# Fitting a nanobody to the thioesterase YigI

A protein surface that mixes hydrophobic side chains with charged ones poses a chemical problem: a binder gains by covering the greasy parts, but pays for any charge it strips of water and leaves without a partner. This site on the medium/long-chain acyl-CoA thioesterase YigI, from Bacillales, is such a surface, made of several strands and an acidic loop. All structures and binding effects described here come from calculation, not experiment.

Target sequence: MFIQQPFDEFLGFQYVRTNEKEIKVTLPIKDLFLNSVGVVHGGVISSLADVAMCNTIQTDVCGVQKVVTVDLKVTFLKGAKGKNLVACAELIKSGRTLTHVDCFIYDDNEILVAKANGVYANY

Starting nanobody: DVQLVESGGGLVQAGGSLRLSCAASGFTFSDHNMHWGRQAPGKGREWVSGIRVFGERTYYADSVKGRFTISRDNAKNTLYLQMNNLKPEDTALYYCARPRILSPGGYYWGQGTQVTVSS

The predicted pose of the binder on its target:
């Protein structure tokens, strides 16, 4: 059973681990998430990326997250619309103190709409 | 529609080399990670190798490490597998594959190209 933060529950994230280093997180797009031009707000996309990348690190042991975000870079490539976004995160390098993760975010047509890089510190 | 067309298979002596190609169409090739899989007679499909969207990282099954090299040319929408020091156990139908994004797992697969390694 997964323990999720209240904000993640509000956004409605659905996640699945595809292997030891990779996770997918699906965001169901709700009207509340859209800006005035009808695309998903960049802050929502950034939250999706952060959650997806963070979850590559801690999946199977305790119920407690033992990492904090140090850096989050998101590049917005295309306006995001449709019914869902899918964040595909891959753990890149796990050092003693810092973990580096990449993420690609796709729309319902499998078009790349954003990419992200994250650095997470163990504590 | 996602289309993946493999070529370059054939019959080769043990110790020989082959280079496989996969022509991709119906999607933006440079947006997606790509993979090779294979299926030997009477066995299930097995993952062989993977490469990330920019070619910056490559991954290999233990059975092929050091012998096979995956690469991609995003300008030509083509995936490659260079296979060196081939062994009879490499005999299989080789498939180009792209991960599905919208389902929990799975791939789009090509029709495959046959590689047969004689002893």
């Amino acid at each position: 059973m997964f323990i999720q933060q209240p904000f993640d529950e509000f956004l409605g994230f659905q996640y699945v681990r595809t292997n030891e280093k990779e996770i997918k997180v699906t965001l169901p797009i709700k009207d509340l998430f859209l800006n005035s031009v009808g695309v998903v707000h960049g802050g929502v996309i950034s939250s999706l990326a952060d959650v997806a990348m963070c979850n590559t690190i801690q999946t199977d042991v305790c119920g407690v997250q033992k990492v904090v975000t140090v850096d989050l870079k998101v590049t917005f490539l295309k306006g995001a619309k449709g019914k869902n976004l899918v964040a595909c995160a891959e753990l890149i390098k796990s050092g003693r103190t810092l973990t580096h993760v990449d993420c690609f975010i796709y729309d319902d047509n499998e078009i790349l709409v954003a990419k992200a890089n994250g650095v997470y510190a163990n504590y | 529609d996602v289309q993946l067309v493999e070529s370059g298979g054939g019959l080769v002596q043990a110790g020989g080399s082959l280079r496989l190609s996969c022509a991709a169409s119906g999607f933006t090739f440079s947006d997606h990670n790509m993979h090779w899989g294979r299926q030997a007679p009477g066995k299930g499909r097995e993952w062989v190798s993977g490469i990330r969207v920019f070619g910056e990282r490559t991954y290999y099954a233990d059975s092929v490490k050091g012998r096979f090299t995956i690469s991609r040319d995003n300008a030509k929408n083509t995936l490659y597998l260079q296979m060196n020091n081939l062994k009879p156990e490499d005999t299989a139908l080789y498939y180009c594959a792209r991960p599905r994004i919208l389902s929990p797992g799975g791939y789009y697969w090509g029709q495959g190209t046959q590689v047969t390694v004689s002893s």

Residues are numbered sequentially along each chain, without an antibody numbering scheme. CDR1, CDR2 and CDR3 are the nanobody's binding loops.

## CDR3 and CDR2 across the strands

Q: Binder Ile101, in CDR3, rests against target Val86, Cys88, Tyr106 and Glu110, while its backbone hydrogen-bonds to Lys24 and Glu110. What does Ile101Leu do?

A: Predicted affinity falls sharply, and the starting design stays. The candidate has no reliable modelled pose. Since the two side chains are isomers, the site probably selects for isoleucine's branching pattern.

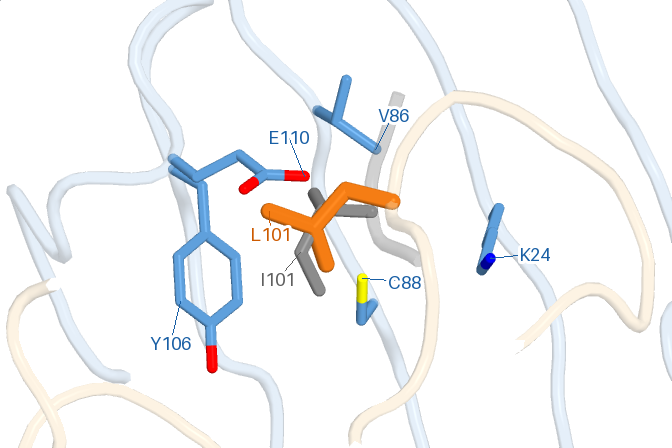
Ile101Leu, with the old side chain in gray, the new one in orange, and target Lys24, Val86, Cys88, Tyr106 and Glu110 in blue. Dashes in these pictures mark polar contacts in a single prediction; the text follows the consensus of the predictions, so the two can differ.

Q: In CDR2, binder Val53 lies against target Phe104. How does Val53Leu fare?

A: The calculation favors it, making this the best design so far. Leucine meets the same ring, and its longer reach may cover it better.

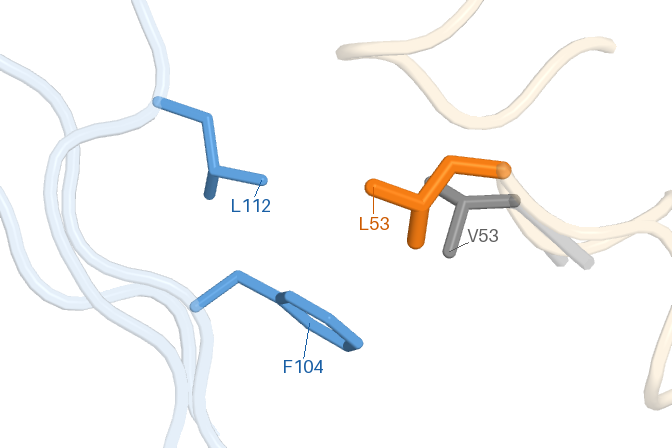
Val53Leu beside target Phe104 and Leu112.

Q: Binder Arg100, in CDR3, hydrogen-bonds to target Lys24 through its backbone. What follows from Arg100Gly?

A: The change is expected to reduce affinity and is dropped. The backbone bond survives, so the contacts offer no explanation. Glycine may make the loop too flexible.

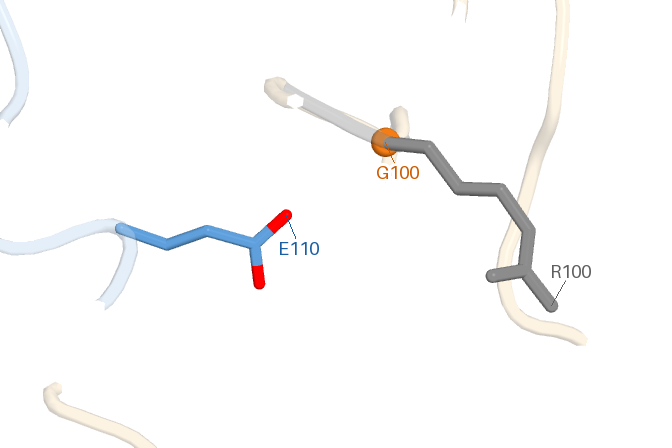
Arg100Gly near target Glu110.

Q: In the best design so far, binder Phe54 in CDR2 only grazes target Lys115. What about Phe54Asp?

A: Predicted affinity rises, and Asp54 is carried forward with Leu53. Aspartate makes no lasting target contact, so the cause is unclear. A polar group may simply suit a position with little to bury.

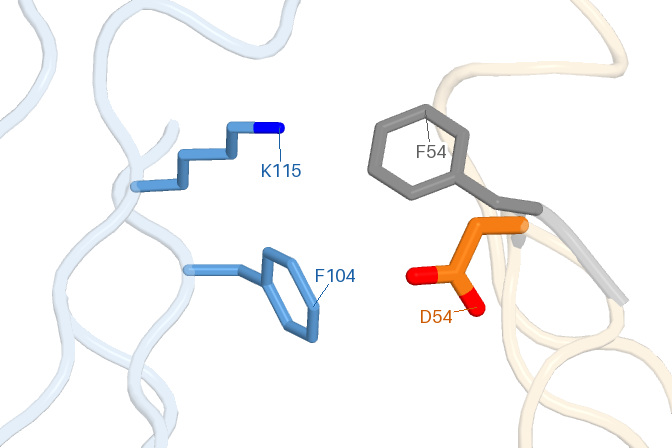
Phe54Asp with target Phe104 and Lys115.

## CDR3 around target Glu110

Q: Binder Arg98 forms a salt bridge with target Glu110. What happens with Arg98Leu?

A: The calculation disfavors it, so arginine stays. Leucine has no stable target partner, and binder Tyr108 also loses its hold on Glu110. A new backbone hydrogen bond from binder Leu102 to that glutamate apparently cannot compensate.

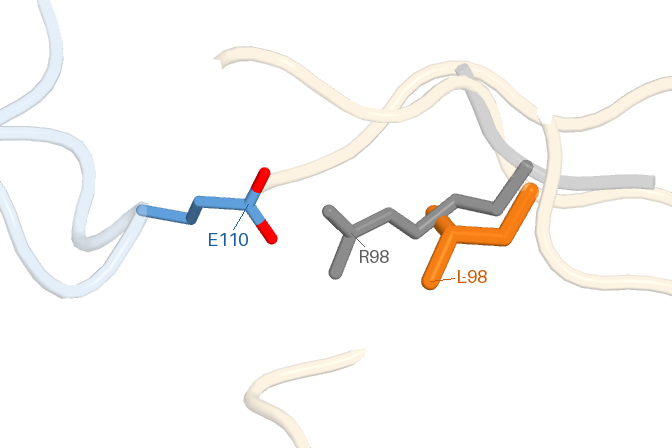
Arg98Leu beside target Glu110.

Q: Binder Tyr108 leans on target Glu110 and hydrogen-bonds to it. How does Tyr108Asn compare?

A: Predicted affinity falls, and tyrosine is kept. Asparagine makes no persistent target contact, and the backbone bond from binder Ile101 to Glu110 disappears. The amide can donate hydrogen bonds but is probably too short to reach.

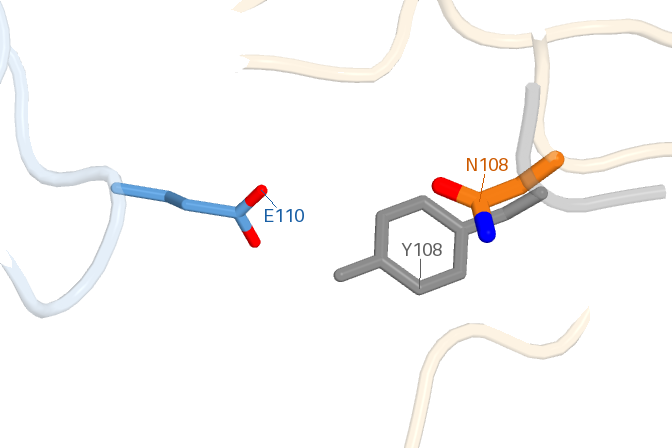
Tyr108Asn beside target Glu110.

Q: With Asp54 now in the binder, its Arg100 still bonds to target Lys24 through the backbone. What does Arg100Gly do here?

A: It is again disfavored by the calculation and set aside. The bond to Lys24 persists as before, which fits an indirect role for arginine, perhaps in loop shape or long-range attraction to this acidic surface.

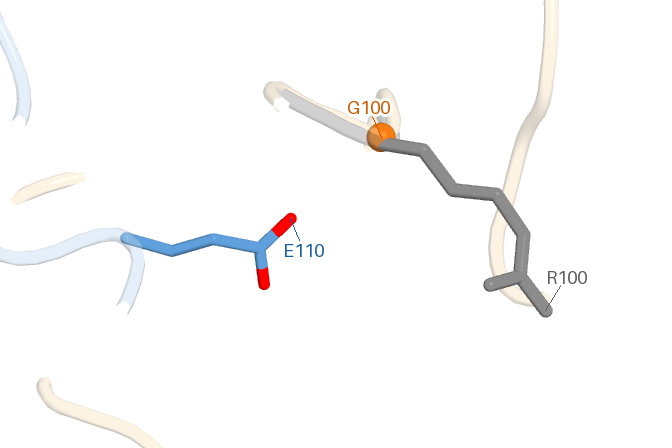
Arg100Gly shown with target Glu110.

Q: Binder Ile101 still touches target Val86, Cys88, Tyr106 and Glu110, with backbone bonds to Lys24 and Glu110. What is the effect of Ile101Asp?

A: It is expected to reduce affinity greatly, so isoleucine remains. The calculation cannot place this candidate with confidence. Burying a carboxylate among hydrophobic groups, close to a glutamate, would likely be costly.

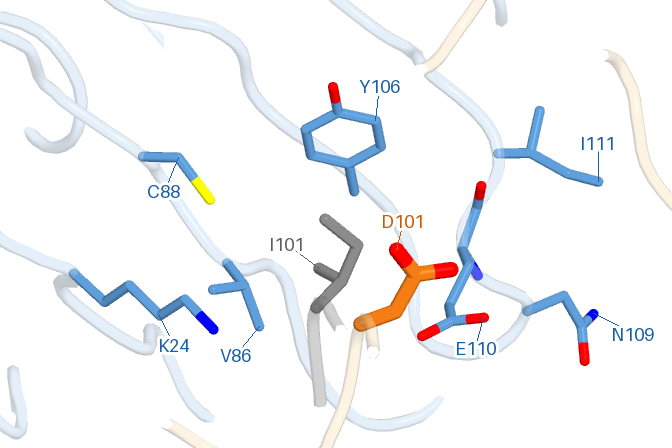
Ile101Asp laid onto the earlier design's pose, among target Lys24, Val86, Cys88, Tyr106 and Glu110.

## CDR2 and CDR1 along target Phe104 and Tyr106

Q: Binder Arg52, in CDR2, forms a salt bridge with target Asp102 and lies against Phe104. How does Arg52Asp fare?

A: Predicted affinity falls steeply, and the change is discarded. Aspartate sits near target Glu90 and Asp102, making repulsion the likely cause. Binder Tyr59 loses its hydrogen bond to Glu90, although binder Arg57 gains a salt bridge to Asp102.

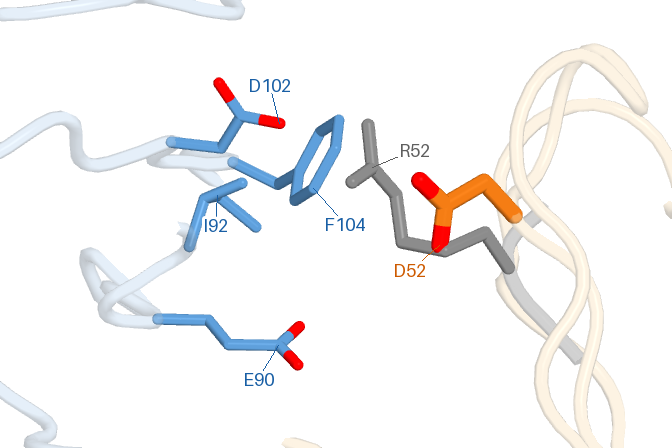
Arg52Asp with target Glu90, Ile92, Asp102 and Phe104.

Q: In CDR1, binder His32 contacts target Tyr106 and Glu110 and hydrogen-bonds to the latter's backbone. What does His32Phe do?

A: The calculation disfavors it, and histidine stays. Phenylalanine touches both residues but cannot form the hydrogen bond. Binder Asp31, Tyr59 and Tyr108 also lose hydrogen bonds to the target, while binder Arg57 pairs with target Asp102. Histidine may therefore help align a wider polar network.

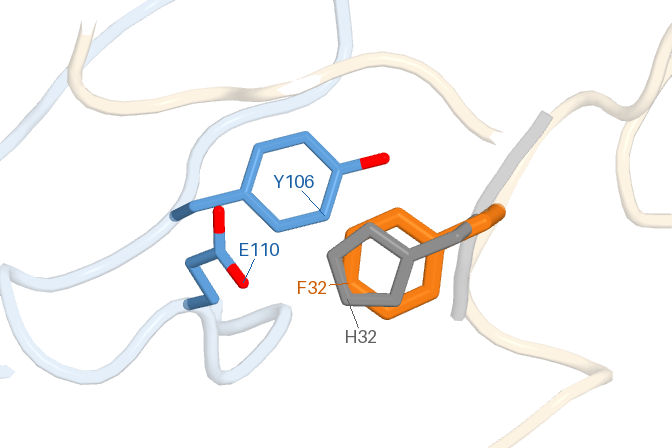
His32Phe beside target Tyr106 and Glu110.

Q: Binder Leu53 sits against target Phe104. What happens with Leu53Val, now that its neighbor in the binder is Asp54?

A: The fall in predicted affinity is large, and leucine is retained. Valine still touches Phe104, so the contacts alone do not explain the gap. Both comparisons at this position suggest that the longer side chain fits more snugly.

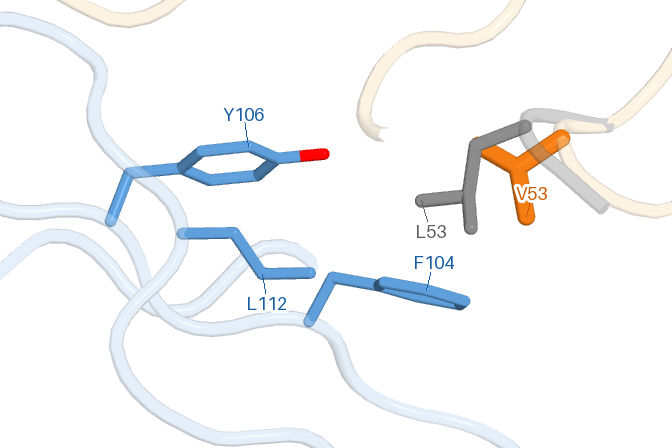
Leu53Val with target Phe104, Tyr106 and Leu112.

Q: Binder His32 nestles against target Tyr106 and Glu110, bonding to the Glu110 backbone. How does His32Trp compare?

A: It is strongly disfavored by the calculation and is not kept. Tryptophan touches both residues without making that bond. Binder Asp31 and Tyr59 lose hydrogen bonds and binder Ile101 parts from target Cys88, although binder Arg57 again pairs with target Asp102. The bulkier ring probably pushes its neighbors out of place.

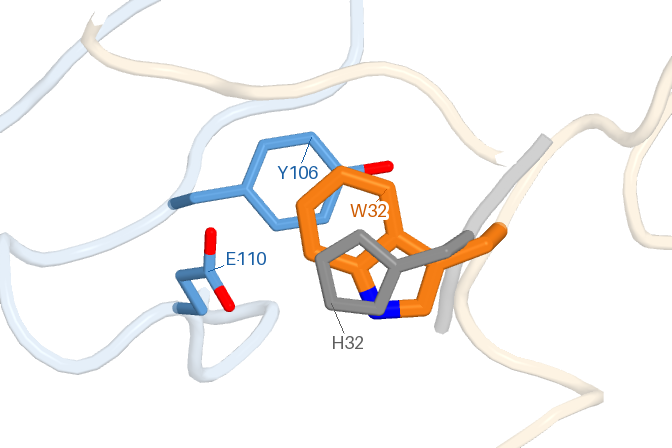
His32Trp beside target Tyr106 and Glu110.

Q: Binder Asp31 touches target Leu112 and hydrogen-bonds to that residue's backbone, while its own backbone bonds to target Tyr106. What about Asp31Ser?

A: Predicted affinity is essentially unchanged, and aspartate stays. Serine loses the hydrogen bond to Leu112 but keeps the other contacts, suggesting that this bond adds little.

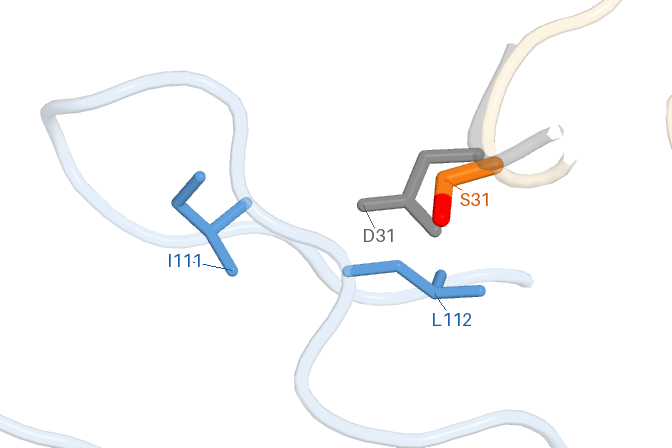
Asp31Ser near target Ile111 and Leu112.

Q: Binder Arg52 still pairs with target Asp102 and rests on Phe104. What follows from Arg52Gln?

A: The change is expected to enhance affinity, and Gln52 joins Leu53 and Asp54 in the best design so far. Glutamine keeps the Phe104 contact and hydrogen-bonds to both target Glu90 and Asp102. Binder Leu53 now reaches target Leu112 and binder Arg57 pairs with Asp102, while binder Tyr108 keeps only its hydrogen bond to target Glu110.

A neutral amide may fit between the acids better than the longer arginine, without aspartate's repulsion. The Arg57 bridge also appears in disfavored candidates, so it does not guarantee a gain.

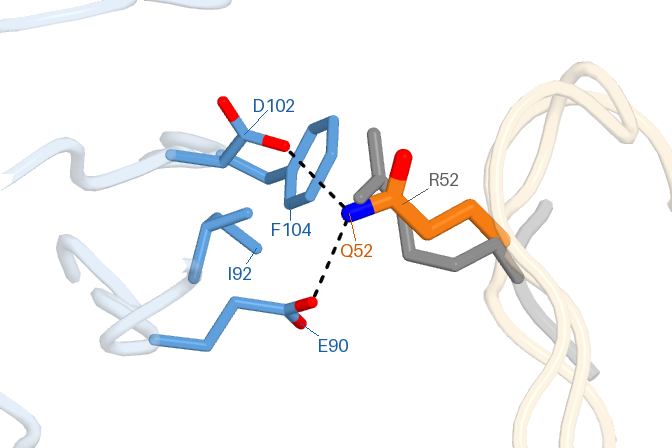
Arg52Gln with target Glu90, Ile92, Asp102 and Phe104.

## The edges of the interface

Q: Binder Tyr59, in CDR2, hydrogen-bonds to target Glu90. What does Tyr59Lys do?

A: The calculation shows no clear preference, so tyrosine remains. Lysine forms salt bridges with target Glu22 and Glu90, but binder Gln52 loses its bond to Glu90. That loss and the cost of desolvating charges may cancel the benefit.

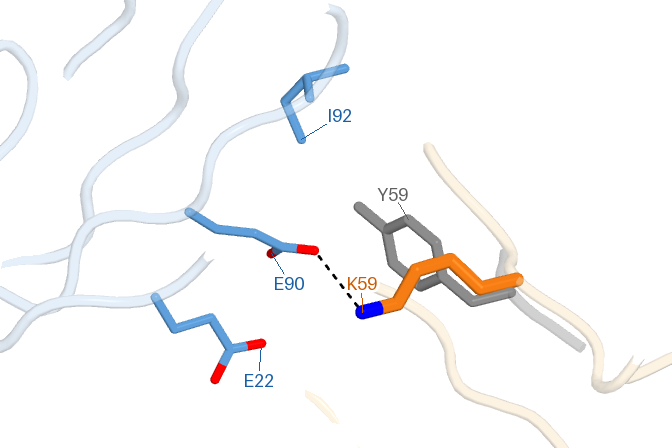
Tyr59Lys near target Glu22, Glu90 and Ile92.

Q: In CDR3, binder Leu102 lies along target Asp108 and Glu110. How does Leu102Thr fare?

A: Predicted affinity falls, and leucine is kept. Threonine touches only Asp108, although binder Asn33 gains a hydrogen bond to target Glu90. Even acidic residues have nonpolar carbons, which leucine probably covers better.

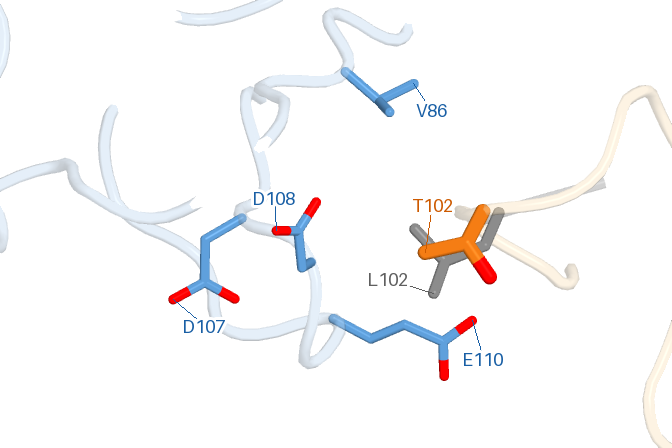
Leu102Thr with target Val86, Asp107, Asp108 and Glu110.

Q: Binder Pro104, also in CDR3, just brushes target Val16, Thr18 and Lys24. What is the effect of Pro104Ala?

A: Predicted affinity holds about level, and proline stays. Alanine makes the same glancing contacts, so the proline ring seems to matter little.

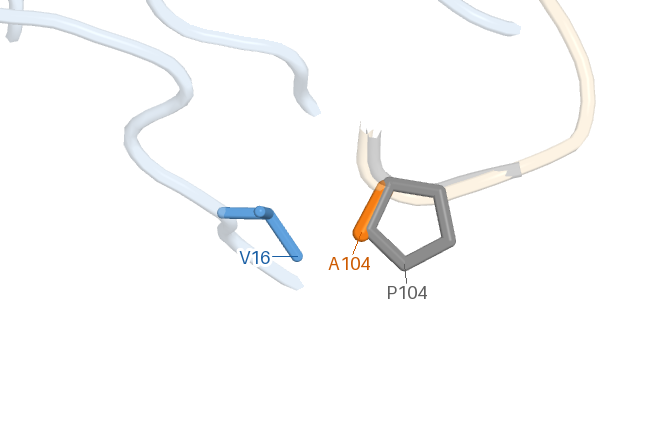
Pro104Ala near target Val16.

## The whole interface

The best design overall carries Arg52Gln, Val53Leu and Phe54Asp. The calculation strongly favors it over the start and models its interface with confidence.

Final nanobody: DVQLVESGGGLVQAGGSLRLSCAASGFTFSDHNMHWGRQAPGKGREWVSGIQLDGERTYYADSVKGRFTISRDNAKNTLYLQMNNLKPEDTALYYCARPRILSPGGYYWGQGTQVTVSS

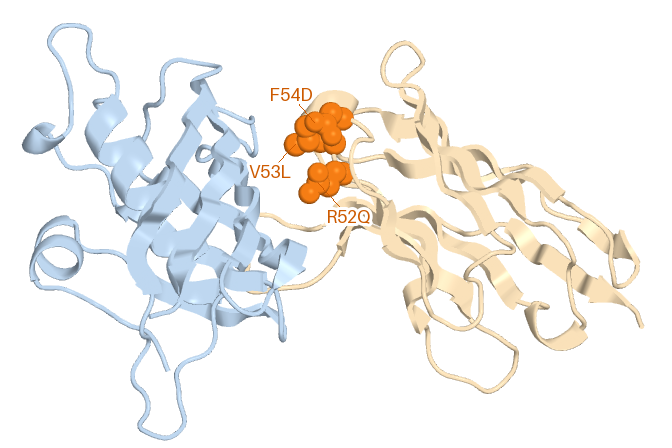
The final complex, with the target in pale blue, the binder in pale orange, and the side chains that differ from the start as orange spheres.

The predictions favor a binder with closely fitted hydrophobic side chains: isoleucine at 101 against target Val86, Cys88 and Tyr106, leucine at 53 against target Phe104 and Leu112, and leucine at 102 along the acidic loop. They also favor well-placed partners for the target's acids. Binder His32, Arg98 and Tyr108 surround target Glu110, while a neutral hydrogen-bond donor, binder Gln52, spans target Glu90 and Asp102. Binder position 54 does better with aspartate than phenylalanine, and positions 31, 59 and 104 tolerate the alternatives tried.

The calculation argues against negative charge at binder positions 52 and 101, different branching at 101, larger rings at 32, glycine at 100, and the shorter side chains tried at 53, 98, 102 and 108.